Side-chain replacements in a minibinder against a bacterial DUF1330 protein

The target is a bacterial protein containing a DUF1330 domain, and the sequence used here may be just one domain of it. Its binding site is mostly helical, mixing charged and polar side chains with alanines and leucines, and it extends into an adjoining loop.

Target sequence: MSSAYIIASVTVTNPEQYEDYRRLSTQAMQVHGAEVCVRGGRVEVLEGDWNPGRTVVLKFPTMEAARAFYESAEYQQAKAARLGAAVMRMVCVEGV

Starting binder, 92 residues: GDDDADDAADKLFAKYIVKYVKNNFTVDEIKQFLDLVKKGDKEGIKQLFKDKGVEADDAFVNYMVDSKTPREKKLKKKLIDALKALIKEKKS

Folding the sequences together gives this model.
């Protein structure tokens, strides 16, 4: 079965409130079996006019598991905590 | 147990929504939001948040207004009660 990845580009606009999101989203990741591959590590642009900024990559066993995480009560509570504290672009991508 | 954890989580959701609207909506917009929640008007809610620059997708909005299960009804009631209290607070 193909794995899946949630990939997010984040611009934090209120760091203090964003820490609430980080705490809550960590709990959601643990409950739903997310593997944290990247979480705010250094970004080096190798080519192109694209700098994603703060980057998060989470791995899941399937696309369905990744969607279930995103739609879960645990994650939606975390999302509420980041309202007004970050601008986020997020995709779910099927792996090999 | 699980019911207590669910209740605490639902209170946090309502708390953060109310915090956001308190800080970013006028009292008239809060009244509009309350009316949309009561009606279950998902598209109206999405548009209201979009006008503030917030992307509120289906999963997020469904969590606010769905009321099929006892837990969903309780959460919707918590949100409605909190919005009413916020409106009263801003009038005093």
């Amino acid at each position: 079965m193909s794995s899946a990845y949630i990939i997010a580009s984040v611009t934090v606009t209120n760091p203090e409130q964003y820490e609430d999101y980080r705490r809550l989203s960590t709990q959601a990741m643990q409950v739903h079996g997310a593997e944290v591959c990247v979480r705010g590590g250094r970004v080096e642009v190798l080519e192109g006019d694209w700098n994603p900024g703060r980057t998060v990559v989470l791995k899941f066993p399937t696309m369905e598991a990744a969607r279930a995480f995103y739609e879960s009560a645990e994650y939606q509570q975390a999302k509420a905590a980041r309202l007004g504290a970050a601008v986020m672009r997020m995709v779910c991508v099927e792996g090999v | 147990g699980d019911d207590d954890a669910d209740d605490a989580a639902d209170k946090l959701f309502a708390k953060y929504i109310v915090k956001y609207v308190k800080n970013n909506f006028t009292v008239d917009e809060i009244k509009q939001f309350l009316d949309l929640v009561k009606k279950g008007d998902k598209e109206g809610i999405k548009q209201l948040f979009k006008d503030k620059g917030v992307e509120a997708d289906d999963a997020f909005v469904n969590y606010m207004v769905d009321s099929k299960t006892p837990r969903e009804k309780k959460l919707k009631k918590k949100l409605i009660d909190a919005l009413k209290a916020l409106i009263k607070e801003k009038k005093s």

The binder meets the site with its first helix, its fourth helix and the loop leading into the fourth. All structures and binding effects described here are computed by a prediction model, with none measured in a laboratory. Every replacement is made in the binder, and each mutant is compared with the parent sequence, meaning the best design up to that point.

Mutant 1. Changing Ala5 to Tyr in the first helix increases predicted affinity. Alanine makes no lasting contact, whereas the tyrosine ring reaches target Gln27, which probably helps by extending the interface. Binder Arg71 also gains a hydrogen bond to target Gln77, although some packing on target Gln76 and Ala80 is lost. This mutant becomes the parent sequence.

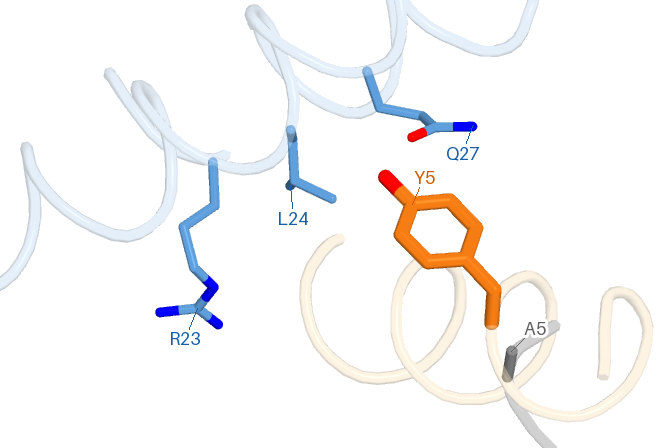
Ala5 to Tyr near target Arg23, Leu24 and Gln27, with the old binder overlaid on the new pose, the old side chain in gray, the new in orange and target residues in blue. Here and below, any dashes link polar atoms that lie close in one sampled model; the text follows the consensus of the predictions, so the two can differ.

Mutant 2. Ala9 to Glu, Phe13 to His and Phe60 to Leu together decrease predicted affinity sharply. Glu9, like the alanine, only grazes the target. His13 gives up the phenylalanine's packing against target Gln77 and Ala80, and Leu60, in the fourth helix, trades target Leu83 for Ala80. Poorer nonpolar coverage is a plausible cause, but no single replacement can be blamed. The parent sequence stays.

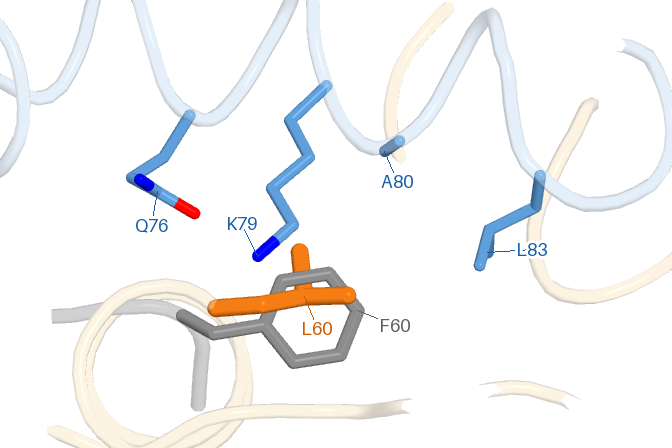
Phe60 to Leu beside target Gln76, Lys79, Ala80 and Leu83.

Mutant 3. With Tyr16 to Phe in the first helix, predicted affinity decreases steeply. The ring still lies against target Asp20 and Ala81 and adds Leu24 and Ala80, but it leaves Gln17 and has no hydroxyl to bond with Asp20. Nearby, binder Leu12 loses its hold on target Asp20 and Leu24. These losses may outweigh the gains in this particular sequence, and the mutant is dropped.

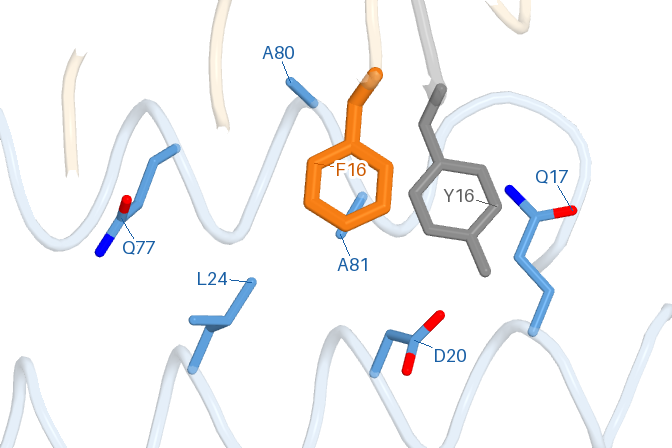
Tyr16 to Phe among target Gln17, Asp20, Leu24, Ala80 and Ala81.

Mutant 4. Phe60 to Ile brings a large decrease in predicted affinity. Phenylalanine rests on target Lys79 and Leu83 and has a backbone hydrogen bond with Gln76, while isoleucine touches only Ala80. A shorter, branched side chain apparently cannot cover the same surface as the ring, so Phe60 is retained.

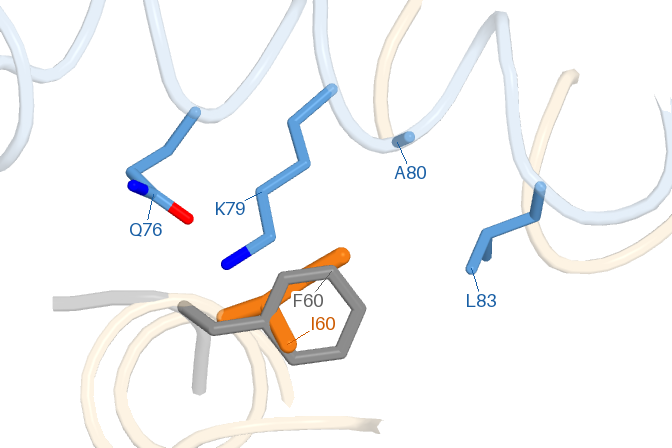
Phe60 to Ile with target Gln76, Lys79, Ala80 and Leu83.

Mutant 5. Predicted affinity increases with Ala9 to Ile. Alanine only brushes target Leu24 and Gln77, but isoleucine sits against Ala73, Glu74 and Gln77. The binder shifts, and its Tyr5 exchanges packing on target Gln27 for packing and a hydrogen bond with Glu74. The added nonpolar bulk probably fills space along this target helix. This is the new parent sequence.

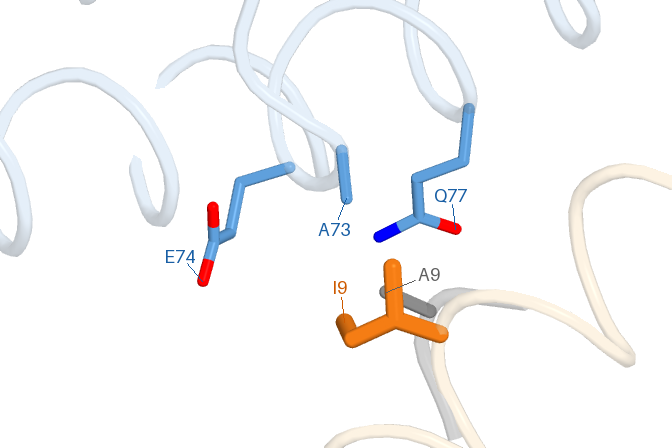
Ala9 to Ile against target Ala73, Glu74 and Gln77, with the old binder overlaid on the new pose.

Mutant 6. Combining Ala8 to Ser, Tyr16 to Phe and Asp57 to Ser decreases predicted affinity greatly. Ser8 gains only a glancing contact with target Gln77, and Phe16 loses the hydrogen bond to target Asp20. In the loop, Ser57 still bonds to target Tyr70 but lacks the charge for a salt bridge with Lys79. Binder Tyr5 also lets go of target Glu74. Any of these losses could contribute, and none of the replacements is kept.

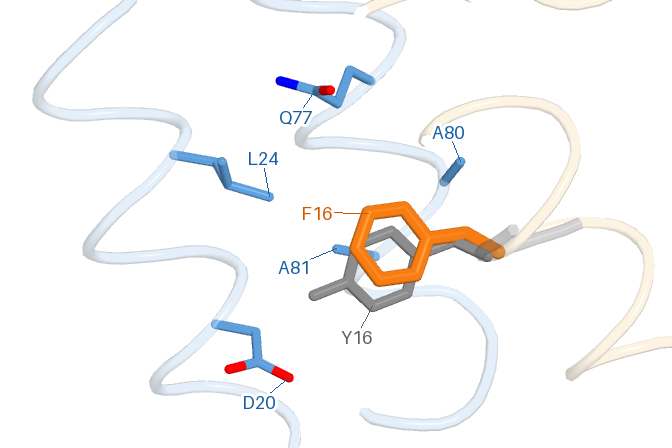
Tyr16 to Phe near target Asp20, Leu24, Ala80 and Ala81.

Mutant 7. Asp10 to Gly causes a marked decrease in predicted affinity. The aspartate scarcely meets target Ala73 and glycine makes no steady contact, while binder Glu55 loses its backbone hydrogen bond with target Lys79. These small changes explain little, but glycine's flexibility may destabilize the first helix. Asp10 stays.

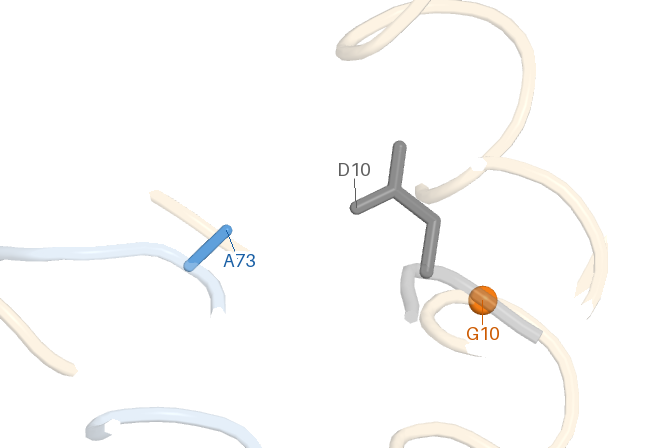
Asp10 to Gly near target Ala73.

Mutant 8. When Ile17 to Leu, Phe60 to Met and Tyr63 to Phe are made together, predicted affinity decreases substantially. The pose moves, and Leu17 no longer sits on target Ala80. Met60 loses target Leu83 and the backbone bond with Gln76, while Phe63, in the fourth helix, swaps target Gln76 for Gln77. Losing the ring at position 60 is a suspect, given mutant 4, but is not isolated here. The parent sequence is unchanged.

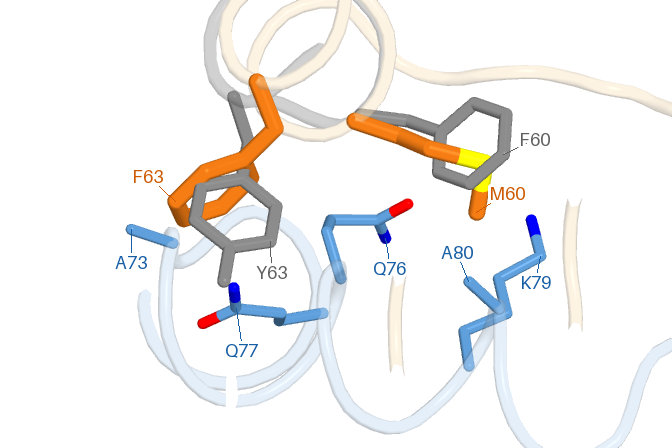
Phe60 to Met and Tyr63 to Phe beside target Ala73, Gln76, Gln77, Lys79 and Ala80, with the old binder overlaid on the new pose.

Mutant 9. Leu12 to Thr, Tyr16 to Phe and Glu55 to Asp jointly increase predicted affinity. Thr12 keeps leucine's contact with target Gln77, and Asp55 keeps the loop's backbone bond with target Lys79. Phe16 lies on target Asp20, Ala80 and Ala81, giving up Leu24 and the hydrogen bond to Asp20. The contacts do not explain the gain, and no one replacement can take the credit. Comparison with mutant 3 suggests that the effect of Phe16 depends on the surrounding sequence. All three enter the parent sequence.

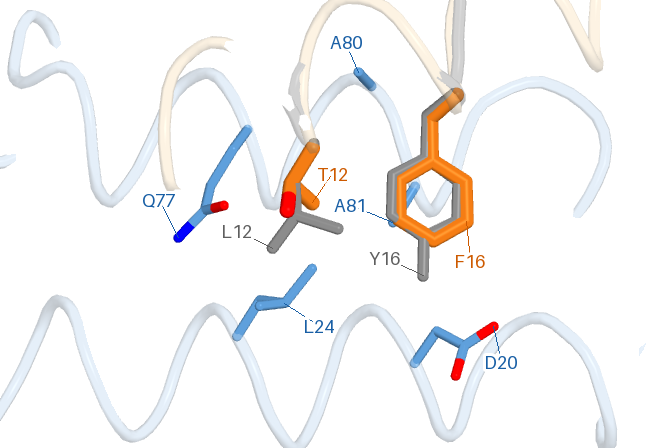
Tyr16 to Phe and Leu12 to Thr with target Asp20, Leu24, Gln77, Ala80 and Ala81.

Mutant 10. Asp55 to Ser leaves predicted affinity about the same. The hydrogen bond with target Lys79 persists, and since it uses the backbone, the side chain's charge probably matters little. The parent sequence keeps Asp55.

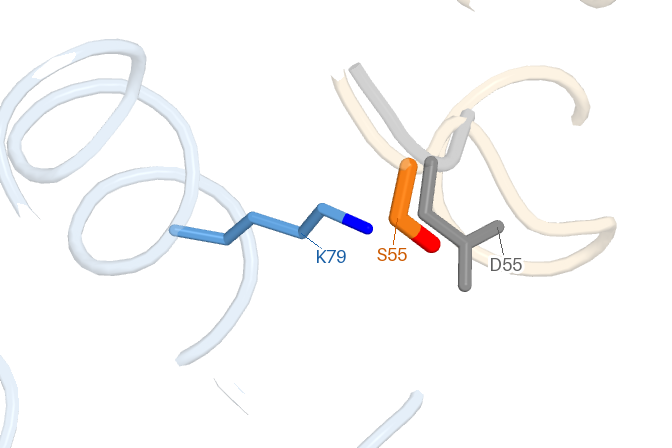
Asp55 to Ser beside target Lys79.

Mutant 11. A large decrease in predicted affinity follows Arg71 to Lys in the fifth helix. Arginine only skims target Ala73, and lysine has no stable contact. The positive charge is conserved, and so small a contact change does not account for the result. Arg71 is retained.

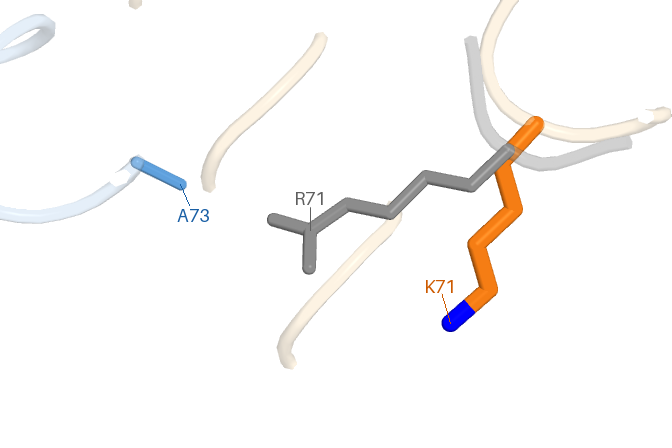
Arg71 to Lys near target Ala73.

Mutant 12. Ile17 to Leu, this time alone, makes little difference to predicted affinity. Leucine only brushes target Ala80 and Leu83, where isoleucine packs against Ala80. New contacts from binder Phe60 to target Ala80 and from binder Phe16 to target Leu24 may compensate. Ile17 stays, and the result suggests that the other replacements drove the decrease in mutant 8.

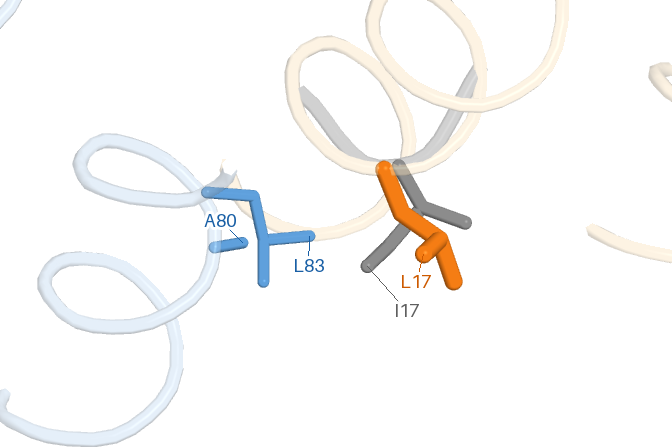
Ile17 to Leu next to target Ala80 and Leu83.

Mutant 13. Predicted affinity is essentially unchanged by Asp58 to Asn in the fourth helix. Neither side chain engages the target, which likely explains why removing the charge is tolerated. The replacement is not carried forward.

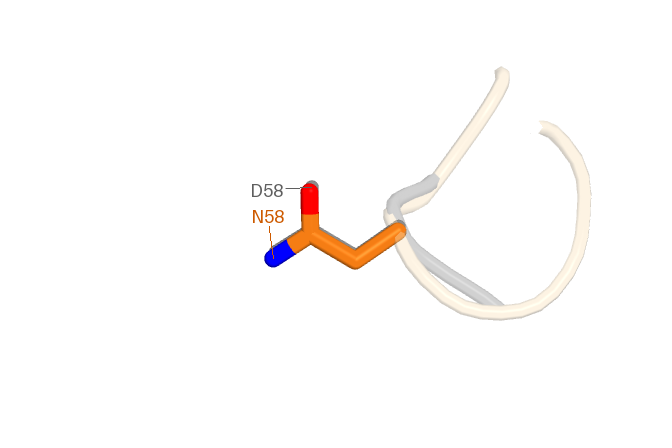
Asp58 to Asn, with no target residue close enough to draw.

Mutant 14. Ala8 to Ser on its own decreases predicted affinity strongly. Neither residue holds a contact with the target, yet binder Tyr5 loses its packing and hydrogen bond with target Glu74, as in mutant 6. Serine favors helices less than alanine does and may unsettle the turn that positions Tyr5. Ala8 remains.

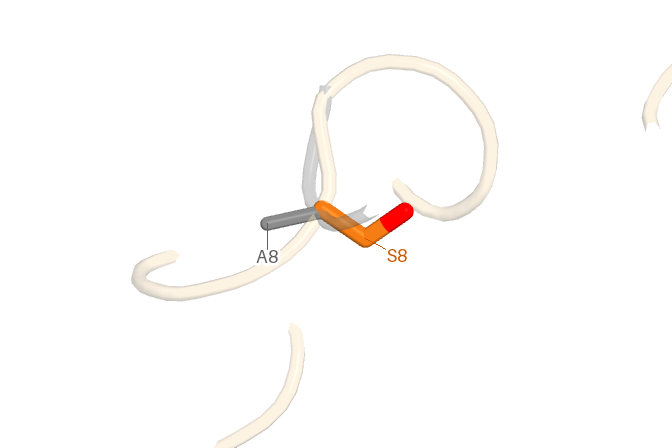
Ala8 to Ser, with no target residue within drawing range.

Mutant 15. The combination of Tyr5 to Arg, Ile17 to Pro and Tyr20 to Glu decreases predicted affinity severely. The model cannot place this binder reliably, so its contacts are unknown. In the parent sequence, Tyr5 bonds to target Gln27 and Glu74, Ile17 covers target Ala80, and Tyr20 covers target Leu83. Proline may disrupt the first helix, and glutamate is a poor partner for leucine, but the effects cannot be separated. The mutant is set aside.

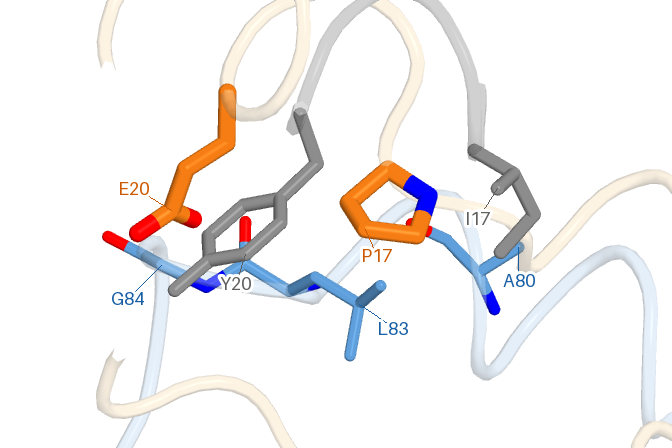
Tyr20 to Glu and Ile17 to Pro near target Ala80, Leu83 and Gly84, with the mutant overlaid on the parent's pose.

Mutant 16. Thr12 to Asn holds predicted affinity roughly level. Packing against target Gln77 gives way to a hydrogen bond with it, and binder Phe16 moves from target Asp20 to Leu24. Glutamine offers both a carbon chain and an amide, so either kind of contact may serve. Thr12 is kept.

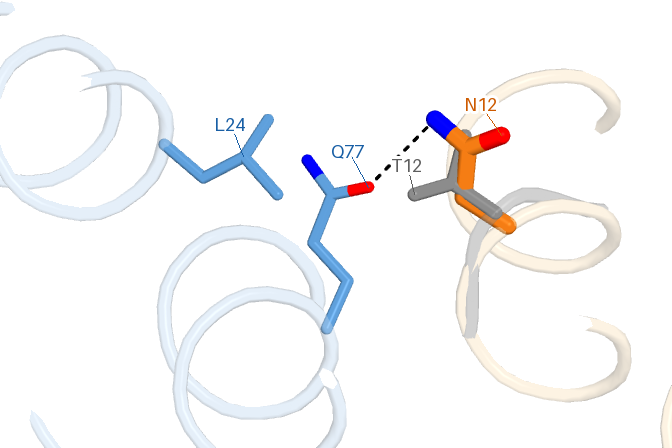
Thr12 to Asn beside target Leu24 and Gln77.

Mutant 17. Predicted affinity decreases with Tyr5 to Ile. Tyrosine hydrogen-bonds to target Gln27 and Glu74 and lies against Glu74, whereas isoleucine makes no lasting contact. Like the original alanine, it probably lacks the reach and the polar tip for this spot. Tyr5 stays.

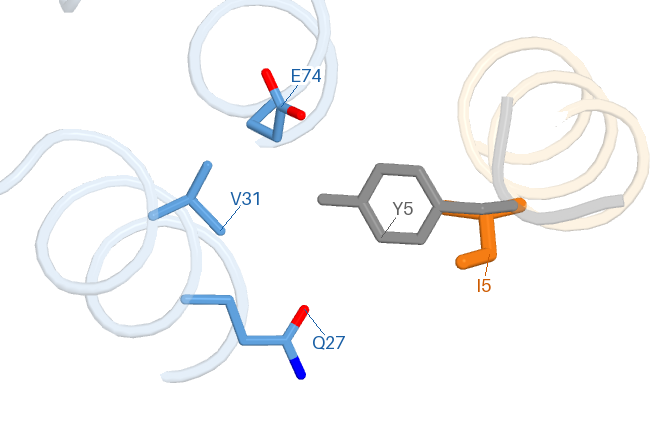
Tyr5 to Ile near target Gln27, Val31 and Glu74.

Mutant 18. Tyr20 to Thr, Phe49 to Leu and Tyr63 to Trp produce a steep decrease in predicted affinity. Thr20 still touches target Leu83, while Leu49, in the third helix, loses a faint contact with it. Trp63 keeps target Ala73 and Gln76, adding Ser72 and a hydrogen bond to the Glu71 backbone. The contacts give no clear cause, though smaller side chains around target Leu83 may cover it less well. The parent sequence stands.

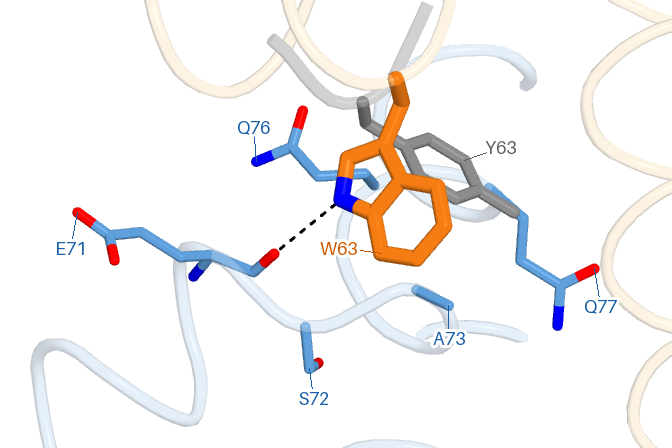
Tyr63 to Trp with target Glu71, Ser72, Ala73, Gln76 and Gln77.

The best design overall is mutant 9, which carries Ala5 to Tyr, Ala9 to Ile, Leu12 to Thr, Tyr16 to Phe and Glu55 to Asp. Its predicted affinity is far higher than that of the starting binder, and its interface is modelled with confidence.

Final binder: GDDDYDDAIDKTFAKFIVKYVKNNFTVDEIKQFLDLVKKGDKEGIKQLFKDKGVDADDAFVNYMVDSKTPREKKLKKKLIDALKALIKEKKS

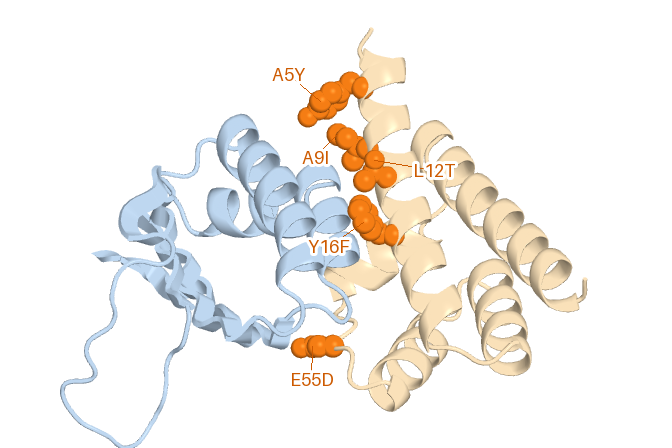
The final complex, with the target in pale blue, the binder in pale orange and side chains that differ from the start as orange spheres.

For this target, the predictions favor a binder that covers the stretch from Tyr70 to Leu83 with nonpolar and aromatic side chains, flanked by polar contacts. The best-supported choices are tyrosine at binder position 5, bonding to target Gln27 and Glu74, isoleucine at 9, against target Ala73, Glu74 and Gln77, and phenylalanine at 60, against target Lys79. Binder Phe13 and Phe16 cover the area around target Ala80, although phenylalanine at 16 is favored only alongside other changes. Binder Tyr20 covers target Leu83, binder Tyr63 lies on target Ala73 and Gln76, and binder Asp57 pairs with target Tyr70 and Lys79. Positions 13, 20, 57 and 63 are changed only in combinations, so their individual needs are less certain.

The predictions tolerate threonine or asparagine at binder position 12, isoleucine or leucine at 17, aspartate or serine at 55, and aspartate or asparagine at 58. They disfavor giving up the rings at 5 and 60, placing helix-weakening residues in the first helix, such as serine at 8 or glycine at 10, and exchanging binder Arg71 for lysine. Even positions with almost no target contact can matter greatly to predicted affinity.